The target was an Hpt domain-containing protein.

Target sequence: MSGPQDPVVAEAMNRLWQKYLPQIEERVATLQRAADSLASGDLSPIEQKKAASDAHKLAGVLGTFGLTDGTDLAREAEGLYEGSEEEMRRLAARLATIAEGLQAMIANRK

Starting nanobody, numbered sequentially along the chain: QVQLQESGGGLVQPGGSLRLSCTASESDDSIFRMGWYRQISGKERELVARILVLTKYTDYSDSVKGRFTITRDNTKNTVYLQMNSLKRGDTAVYYCNARLLDPRSTSDIWGQGTQVTVSS

Computed backbone of the complex, before any changes:
């Protein structure tokens, strides 16, 4: 069973990572801004929908690169932004923590 | 620090059932995922089942799909693994895991493990 340890596969994955990194960074920034807006009481329905959409896309792309924790956290963020407003507001600090954690994972993935 | 206490392991015949429990010593908002892993003798620890704490999304290894079910009781900080149709190949030490997000890093908490033996 071959895996990402193969040198040719690892090089190809690094090239893909560099290609997608700006888009990944942009989607994490969306989540950071949404969490900030939620904490200040200023999250609009448009911003909320965009946060849910970007969280969904992050879960997919981070899974492609083997960042399973990132996939799981992004799915959690998606669920919270798509769920009840009461639950989302109750867990605003957690959404901020998720965005910060995703940023750290991306920064550490060299 | 949160500690995990497993219970429910034991000896069972092929085709039998067991239910494992894992209770966290206190609630911890940094836990985002809990799950069960197992170590079959001579092999590396492998995922069995996992559940996301808030959304309850579940994931299973292919070898246990349809036979094992993970659930969580939020009010008791407890996850369960219902294991049905047990096979001799399911014999292993089963470990509970909690995955934590400390704002900029992730870490694991592991239980001490509980032995499941499927033998006639």
């Amino acid at each position: 069973m071959s895996g990402p340890q193969d040198p040719v596969v690892a090089e190809a994955m690094n090239r893909l990572w560099q290609k997608y990194l700006p888009q990944i960074e942009e989607r994490v920034a969306t989540l950071q801004r949404a969490a900030d807006s939620l904490a200040s009481g200023d999250l609009s329905p448009i911003e909320q929908k965009k946060a849910a959409s970007d969280a969904h896309k992050l879960a997919g792309v981070l899974g492609t690169f083997g960042l399973t924790d990132g996939t799981d956290l992004a799915r959690e963020a998606e669920g919270l932004y798509e769920g009840s407003e009461e639950e989302m507001r109750r867990l605003a600090a957690r959404l901020a923590t998720i965005a910060e954690g995703l940023q750290a994972m991306i920064a550490n993935r060299k | 620090q949160v500690q995990l206490q497993e219970s429910g392991g034991g000896l069972v015949q092929p085709g039998g059932s067991l239910r494992l429990s894992c209770t966290a010593s206190e609630s911890d908002d940094s836990i985002f995922r809990m799950g069960w892993y197992r170590q079959i003798s001579g092999k590396e620890r492998e995922l069995v089942a996992r559940i996301l704490v808030l959304t309850k999304y579940t994931d299973y290894s292919d070898s246990v799909k349809g036979r094992f079910t993970i659930t969580r009781d939020n009010t008791k900080n407890t996850v369960y693994l219902q294991m049905n149709s047990l096979k001799r190949g399911d014999t292993a030490v089963y470990y509970c895991n909690a995955r934590l997000l400390d704002p900029r890093s992730t870490s694991d908490i592991w239980g001490q493990g509980t032995q499941v033996t499927v033998s006639s």

All structures and binding effects described here were computed, not measured.

## Mutant 1: I31W and R104L

Changing the nanobody's I to W at position 31 and R to L at position 104 was expected to reduce affinity sharply. No reliable binding pose emerged. In CDR1, I31 had made a backbone hydrogen bond to the target's R94, while R104 in CDR3 had touched the target's A104 and formed a salt bridge with its E100. Added bulk or lost charge could have been responsible, and the starting design stayed.

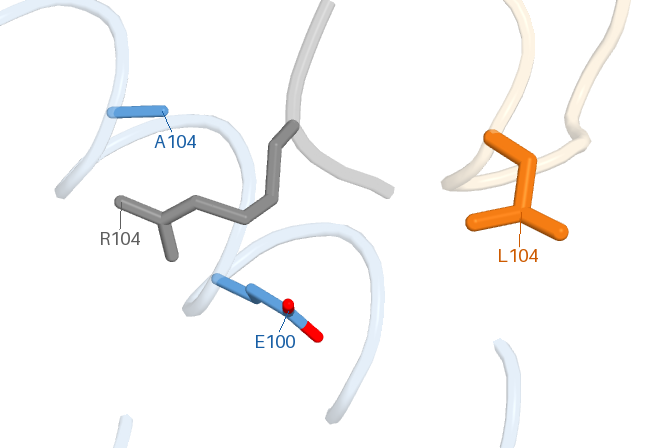
R104L overlaid on the earlier pose near E100 and A104, with the old side chain gray, the new one orange and target residues blue. Only one of the repeated predictions is pictured each time, with dashes for its possible hydrogen bonds; a bond that most other predictions lack is treated as absent in the text.

## Mutant 2: L54Q

With L to Q at position 54, in CDR2, predicted affinity rose. Leucine had rested against the target's E76, L80, L91 and R94, whereas glutamine kept only E76. Elsewhere, the nanobody's P103 gained contact with the target's E100, and L101 lost the target's I98. A polar amide may suit the charged surroundings, though the contacts did not clearly explain the gain. This became the best design so far.

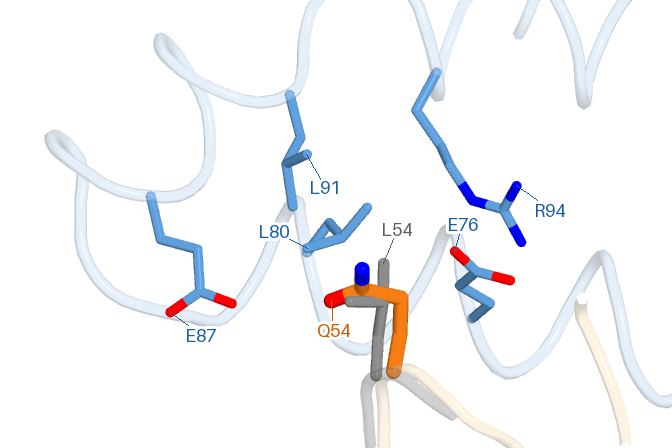
L54Q beside the target's E76, L80, L91 and R94.

## Mutant 3: F32T

Replacing F with T at position 32 was predicted to be very harmful, leaving no dependable model of the complex. The CDR1 phenylalanine had lain across the target's D69, D72 and L73. Threonine was probably too small and polar to stand in for that broad ring.

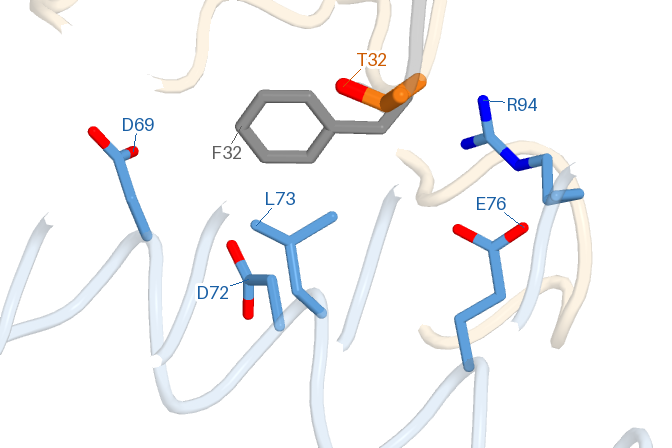
F32T overlaid on the earlier pose near the target's D69, D72 and L73.

## Mutant 4: L101W

Predicted affinity fell steeply with L to W at position 101, and the nanobody could not be placed with confidence. This CDR3 leucine had nestled against the target's L73, T97 and G101. Tryptophan is also hydrophobic, but its large, rigid rings may not have fitted the space.

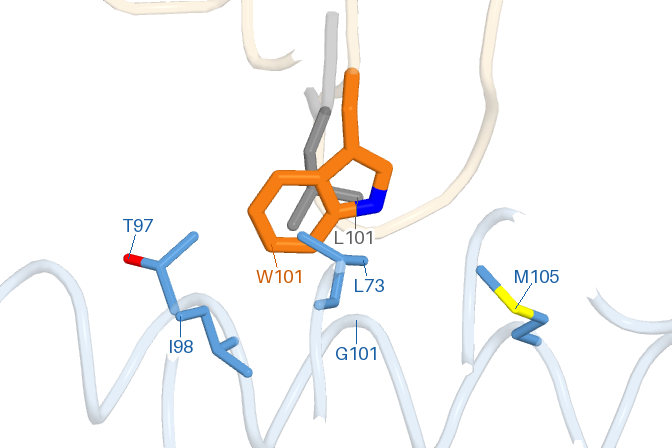
L101W with the target's L73, T97, I98, G101 and M105.

## Mutant 5: T106L

T to L at position 106, in CDR3, was predicted to be harmless, with no clear benefit. Leucine gave up threonine's hydrogen bond to the target's D69 but still touched that residue and reached its M105. Meanwhile, the nanobody's P103 lost its contact with the target's E100 and its backbone hydrogen bond to G101. Gains and losses apparently balanced, and threonine stayed.

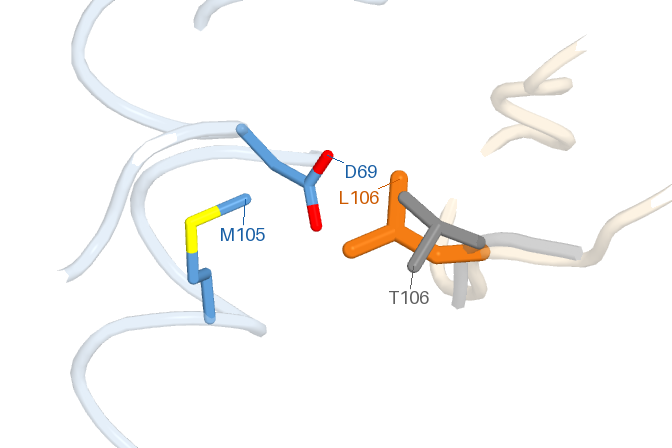
T106L next to the target's D69 and M105.

## Mutant 6: R50P

The replacement of R with P at position 50 was expected to reduce affinity greatly, and it yielded no trustworthy pose. At the start of CDR2, arginine had formed a salt bridge with the target's D72. Proline has no charge to offer, and its constrained backbone may also have distorted the strand.

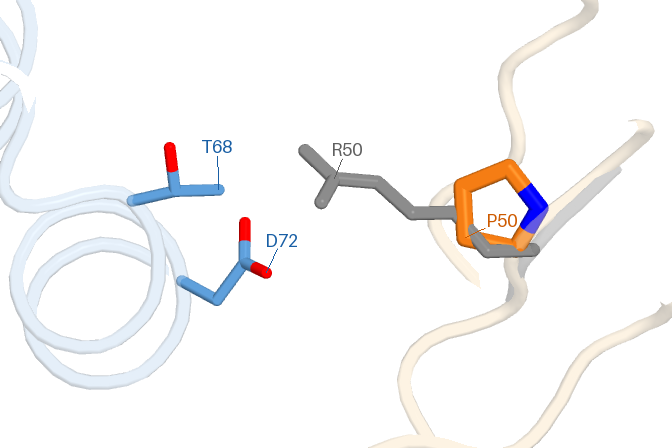
R50P overlaid on the earlier pose near the target's T68 and D72.

## Mutant 7: S30E

Changing S to E at position 30 brought a large fall in predicted affinity, with no settled binding mode. The CDR1 serine had only grazed the target's R94, so a glutamate might have paired with that arginine. The contacts did not explain the result. Possibly the replacement disturbed the loop, whose neighboring D29 and I31 held R94 through backbone hydrogen bonds.

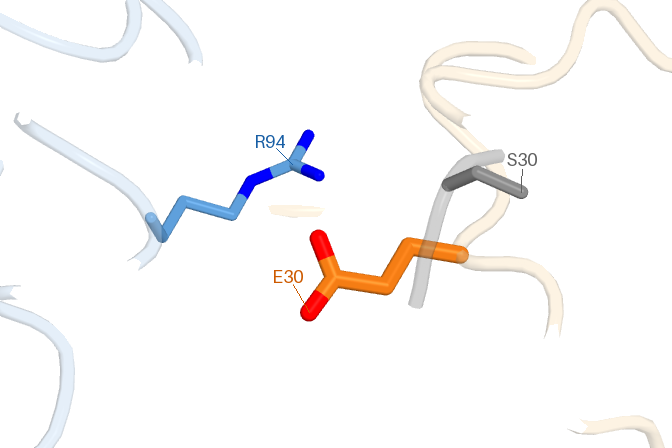
S30E overlaid on the earlier pose near the target's R94.

## Mutant 8: R33E

R to E at position 33 was predicted to be severely harmful, and the modelled pose became unreliable. This CDR1 arginine had formed salt bridges with the target's D69 and D72. Reversing its charge probably turned attraction to that acidic patch into repulsion.

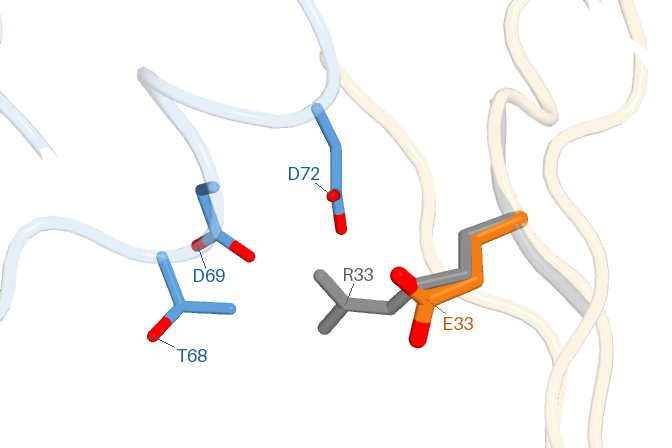
R33E overlaid on the earlier pose near the target's T68, D69 and D72.

## Mutant 9: R50N and T106K

When R to N at position 50 was paired with T to K at position 106, predicted affinity dropped sharply. No credible pose remained. Neutral asparagine could not reproduce R50's salt bridge to the target's D72, and lysine removed the hydroxyl available for hydrogen bonding to its D69. The lost charge was a plausible cause, but neither replacement was tried alone.

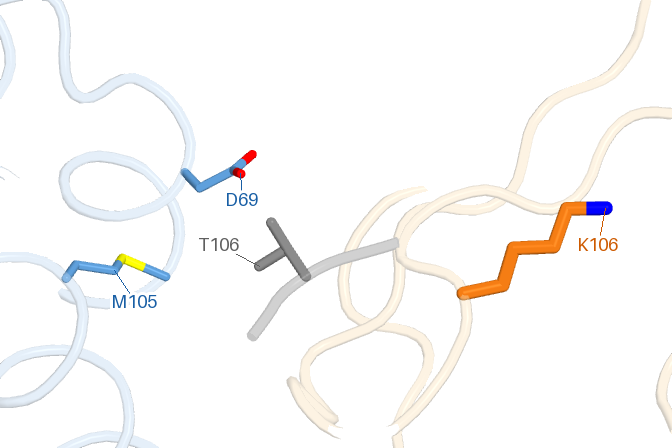
T106K overlaid on the earlier pose near the target's D69 and M105.

## Mutant 10: F32R

Switching F to R at position 32 was expected to reduce affinity drastically, and the complex could not be modelled with confidence. A positive charge might seem suited to the target's D69 and D72, but phenylalanine had also covered its hydrophobic L73. As with threonine, losing the flat, nonpolar ring seemed to matter most.

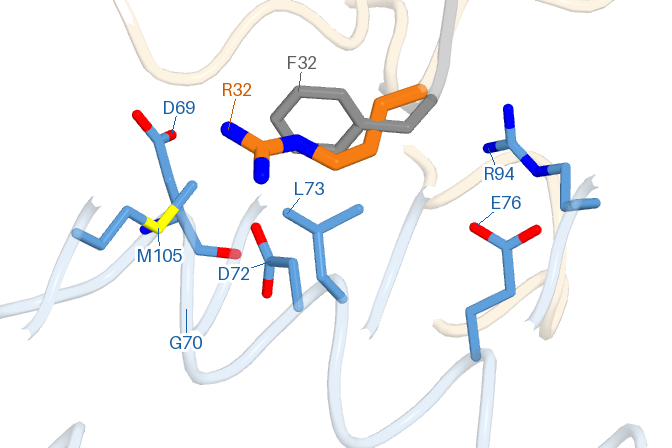
F32R overlaid on the earlier pose near the target's D69, D72, L73 and E76.

## Mutant 11: R50K

R to K at position 50 was expected to enhance affinity. Lysine preserved the salt bridge to the target's D72, unlike the uncharged residues tried here, and the nanobody's Q54 gained contact with the target's L91. Its smaller charged tip may have let CDR2 settle more comfortably. This mutant, carrying Q54 and K50, became the best design so far.

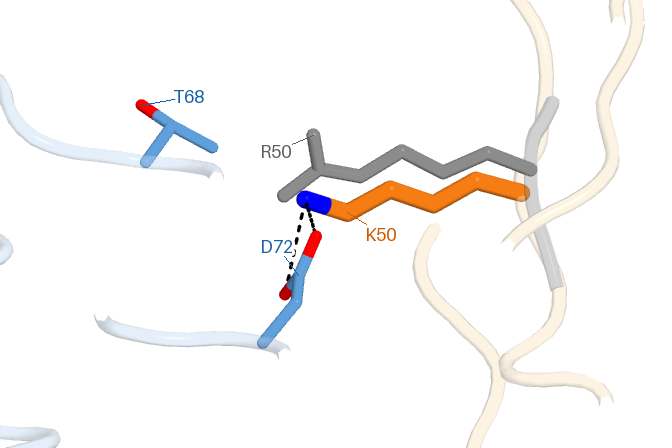
R50K beside the target's T68 and D72.

## Mutant 12: R104I

Predicted affinity fell with R to I at position 104. Isoleucine still lay against the target's E100 and A104, but the salt bridge to E100 disappeared, as did the backbone hydrogen bond from the neighboring P103 to the target's G101. Arginine's charge probably helped secure this stretch of CDR3, so it was kept.

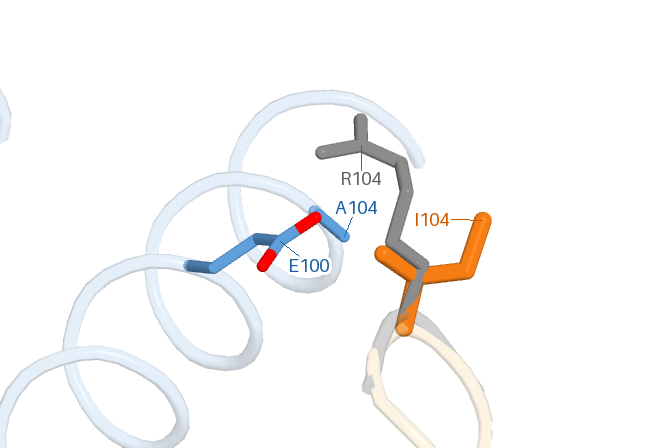
R104I against the target's E100 and A104.

## Mutant 13: R33K and L52I

Together, R to K at position 33 and L to I at position 52 were predicted to be very harmful. Yet lysine kept the salt bridges to the target's D69 and D72 and added packing against D72, which isoleucine in CDR2 also still touched. The nanobody's Y57 even gained a hydrogen bond to the target's R75. These contacts did not account for the loss, and neither replacement could be singled out.

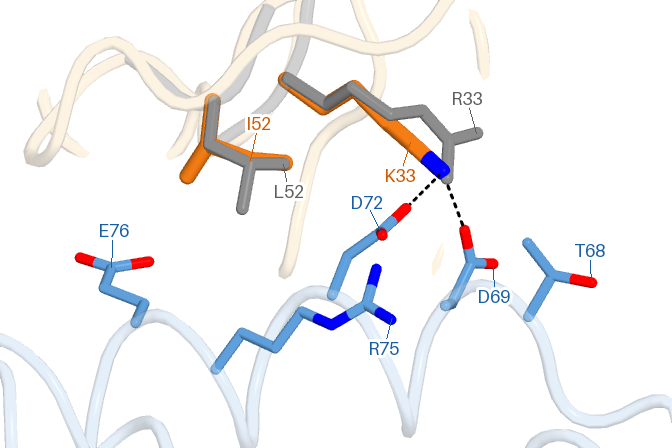
R33K and L52I near the target's D69, D72, R75 and E76.

## Mutant 14: F32K

With F to K at position 32, predicted affinity fell a long way and the pose was again uncertain. Like arginine, lysine offered charge to the target's D69 and D72 but no ring to cover them and L73. All the replacements tried here pointed to a need for a broad hydrophobic side chain.

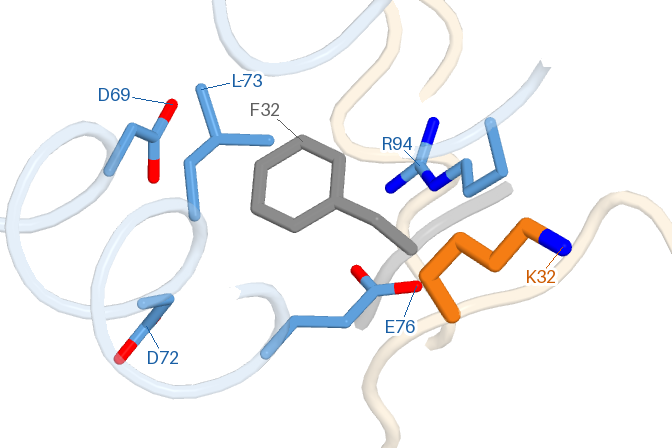
F32K with the target's D69, D72, L73, E76 and R94.

## Mutant 15: T55I and Y57R

Combining T to I at position 55 with Y to R at position 57, both in CDR2, was predicted to be helpful. Threonine had rested on the target's E76, and isoleucine extended that contact to R75 and G79. Arginine kept tyrosine's packing against the target's R75, despite their like charges. The nanobody's D59 also came near the similarly charged D72 of the target, and Q54 lost the target's L91. Wider coverage of the helix may have outweighed these costs, though neither replacement could be credited alone. Both were carried into the best design so far.

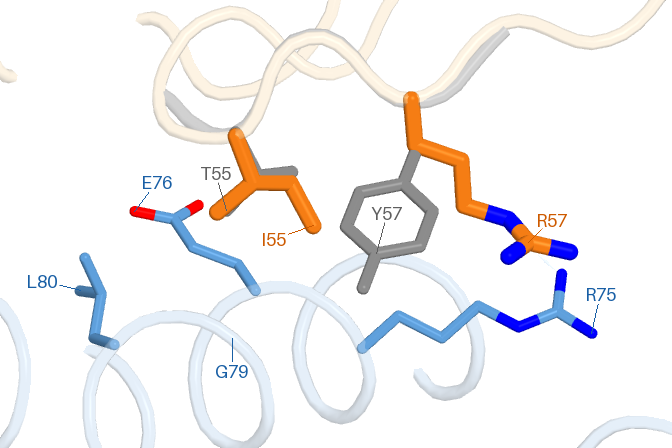
T55I and Y57R along the target's R75, E76, G79 and L80.

## Mutant 16: L52T

L to T at position 52 was expected to reduce affinity markedly, and no convincing pose was found. Leucine had pressed against the target's D72, and the shorter, polar threonine may have left a gap. Like isoleucine in mutant 13, threonine branches next to the backbone, hinting that leucine's particular shape mattered.

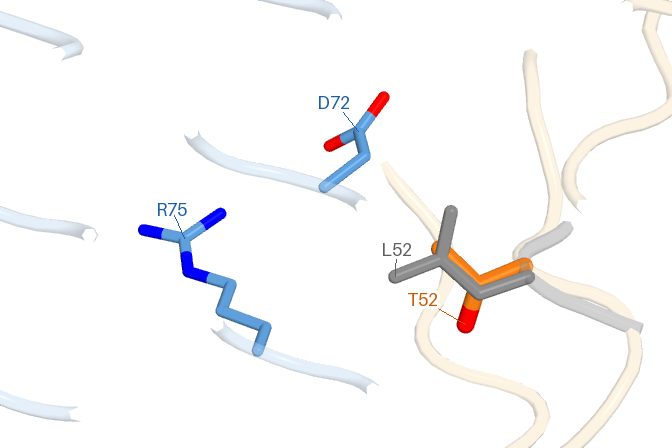
L52T near the target's D72 and R75.

## Mutant 17: P103G

Predicted affinity was essentially unchanged by P to G at position 103. The CDR3 proline had touched the target's T97 and E100 and made a backbone hydrogen bond to its G101, whereas glycine merely brushed T97 and G101. Those proline contacts were apparently dispensable, but with no clear gain, proline stayed.

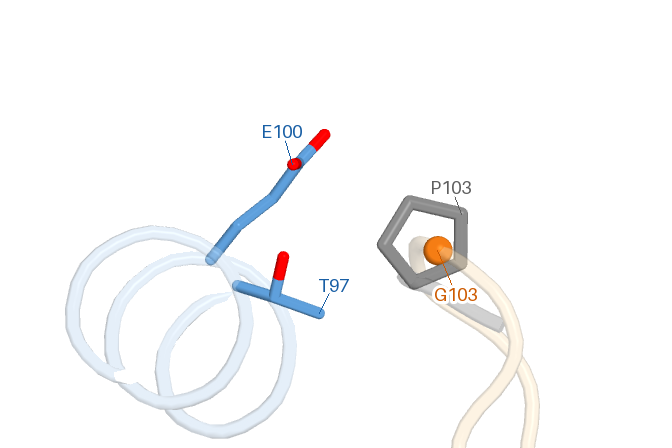
P103G beside the target's T97 and E100.

## Mutant 18: L101E

Replacing L with E at position 101 was predicted to be highly harmful, leaving the binding mode unresolved. Glutamate would have put a charge where leucine met the target's L73, T97 and G101, with no obvious partner to neutralize it. Together with the tryptophan result, this suggested a site suited to a medium-sized nonpolar residue.

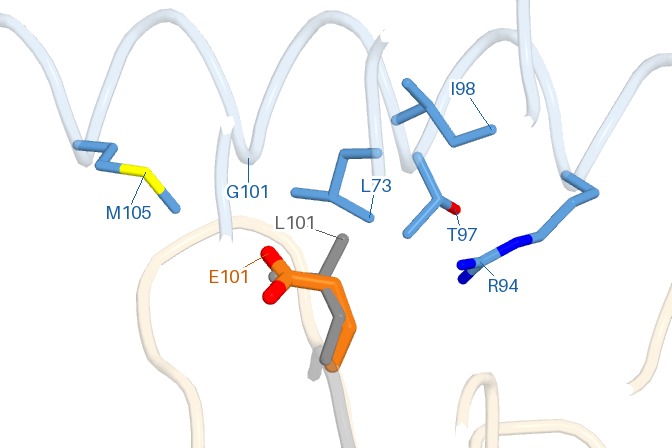
L101E with the target's L73, T97, I98 and G101.

## What the predictions favor

The best design overall was mutant 15, carrying R50K, L54Q, T55I and Y57R. Its interface was modelled with confidence, and its predicted affinity was far above that of the starting nanobody.

Final sequence: QVQLQESGGGLVQPGGSLRLSCTASESDDSIFRMGWYRQISGKERELVAKILVQIKRTDYSDSVKGRFTITRDNTKNTVYLQMNSLKRGDTAVYYCNARLLDPRSTSDIWGQGTQVTVSS

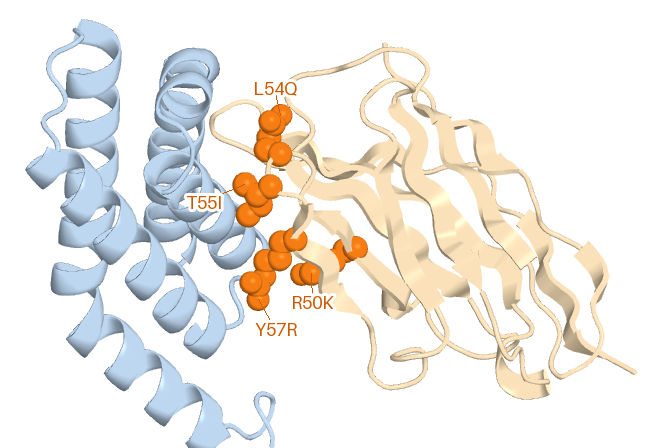
The final complex, with the target pale blue, the nanobody pale orange and the side chains that differ from the start as orange spheres.

The predictions favored positive charge facing the target's acidic residues. The nanobody's R33, K50 and R99 paired with the D69 and D72 patch, and R104 paired with E100. Lysine was preferred to arginine at position 50, but that did not establish a general rule, since R33K with L52I fared poorly.

They also favored well-fitted hydrophobic side chains: the F32 ring over the target's D69, D72 and L73, L52 against its D72, and L101 against its L73, T97 and G101. The gains all came in CDR2, including polar Q54 and the I55 and R57 pair near the target's R75 and E76. Positions 103 and 106 tolerated glycine and leucine, respectively.

The changes to avoid, by these predictions, were removing or reversing the salt-bridging charges, trading F32 for a small or charged residue, shortening L52, and putting bulk or charge at position 101. The CDR1 stretch from D29 to I31, whose backbone held the target's R94, also looked best left alone.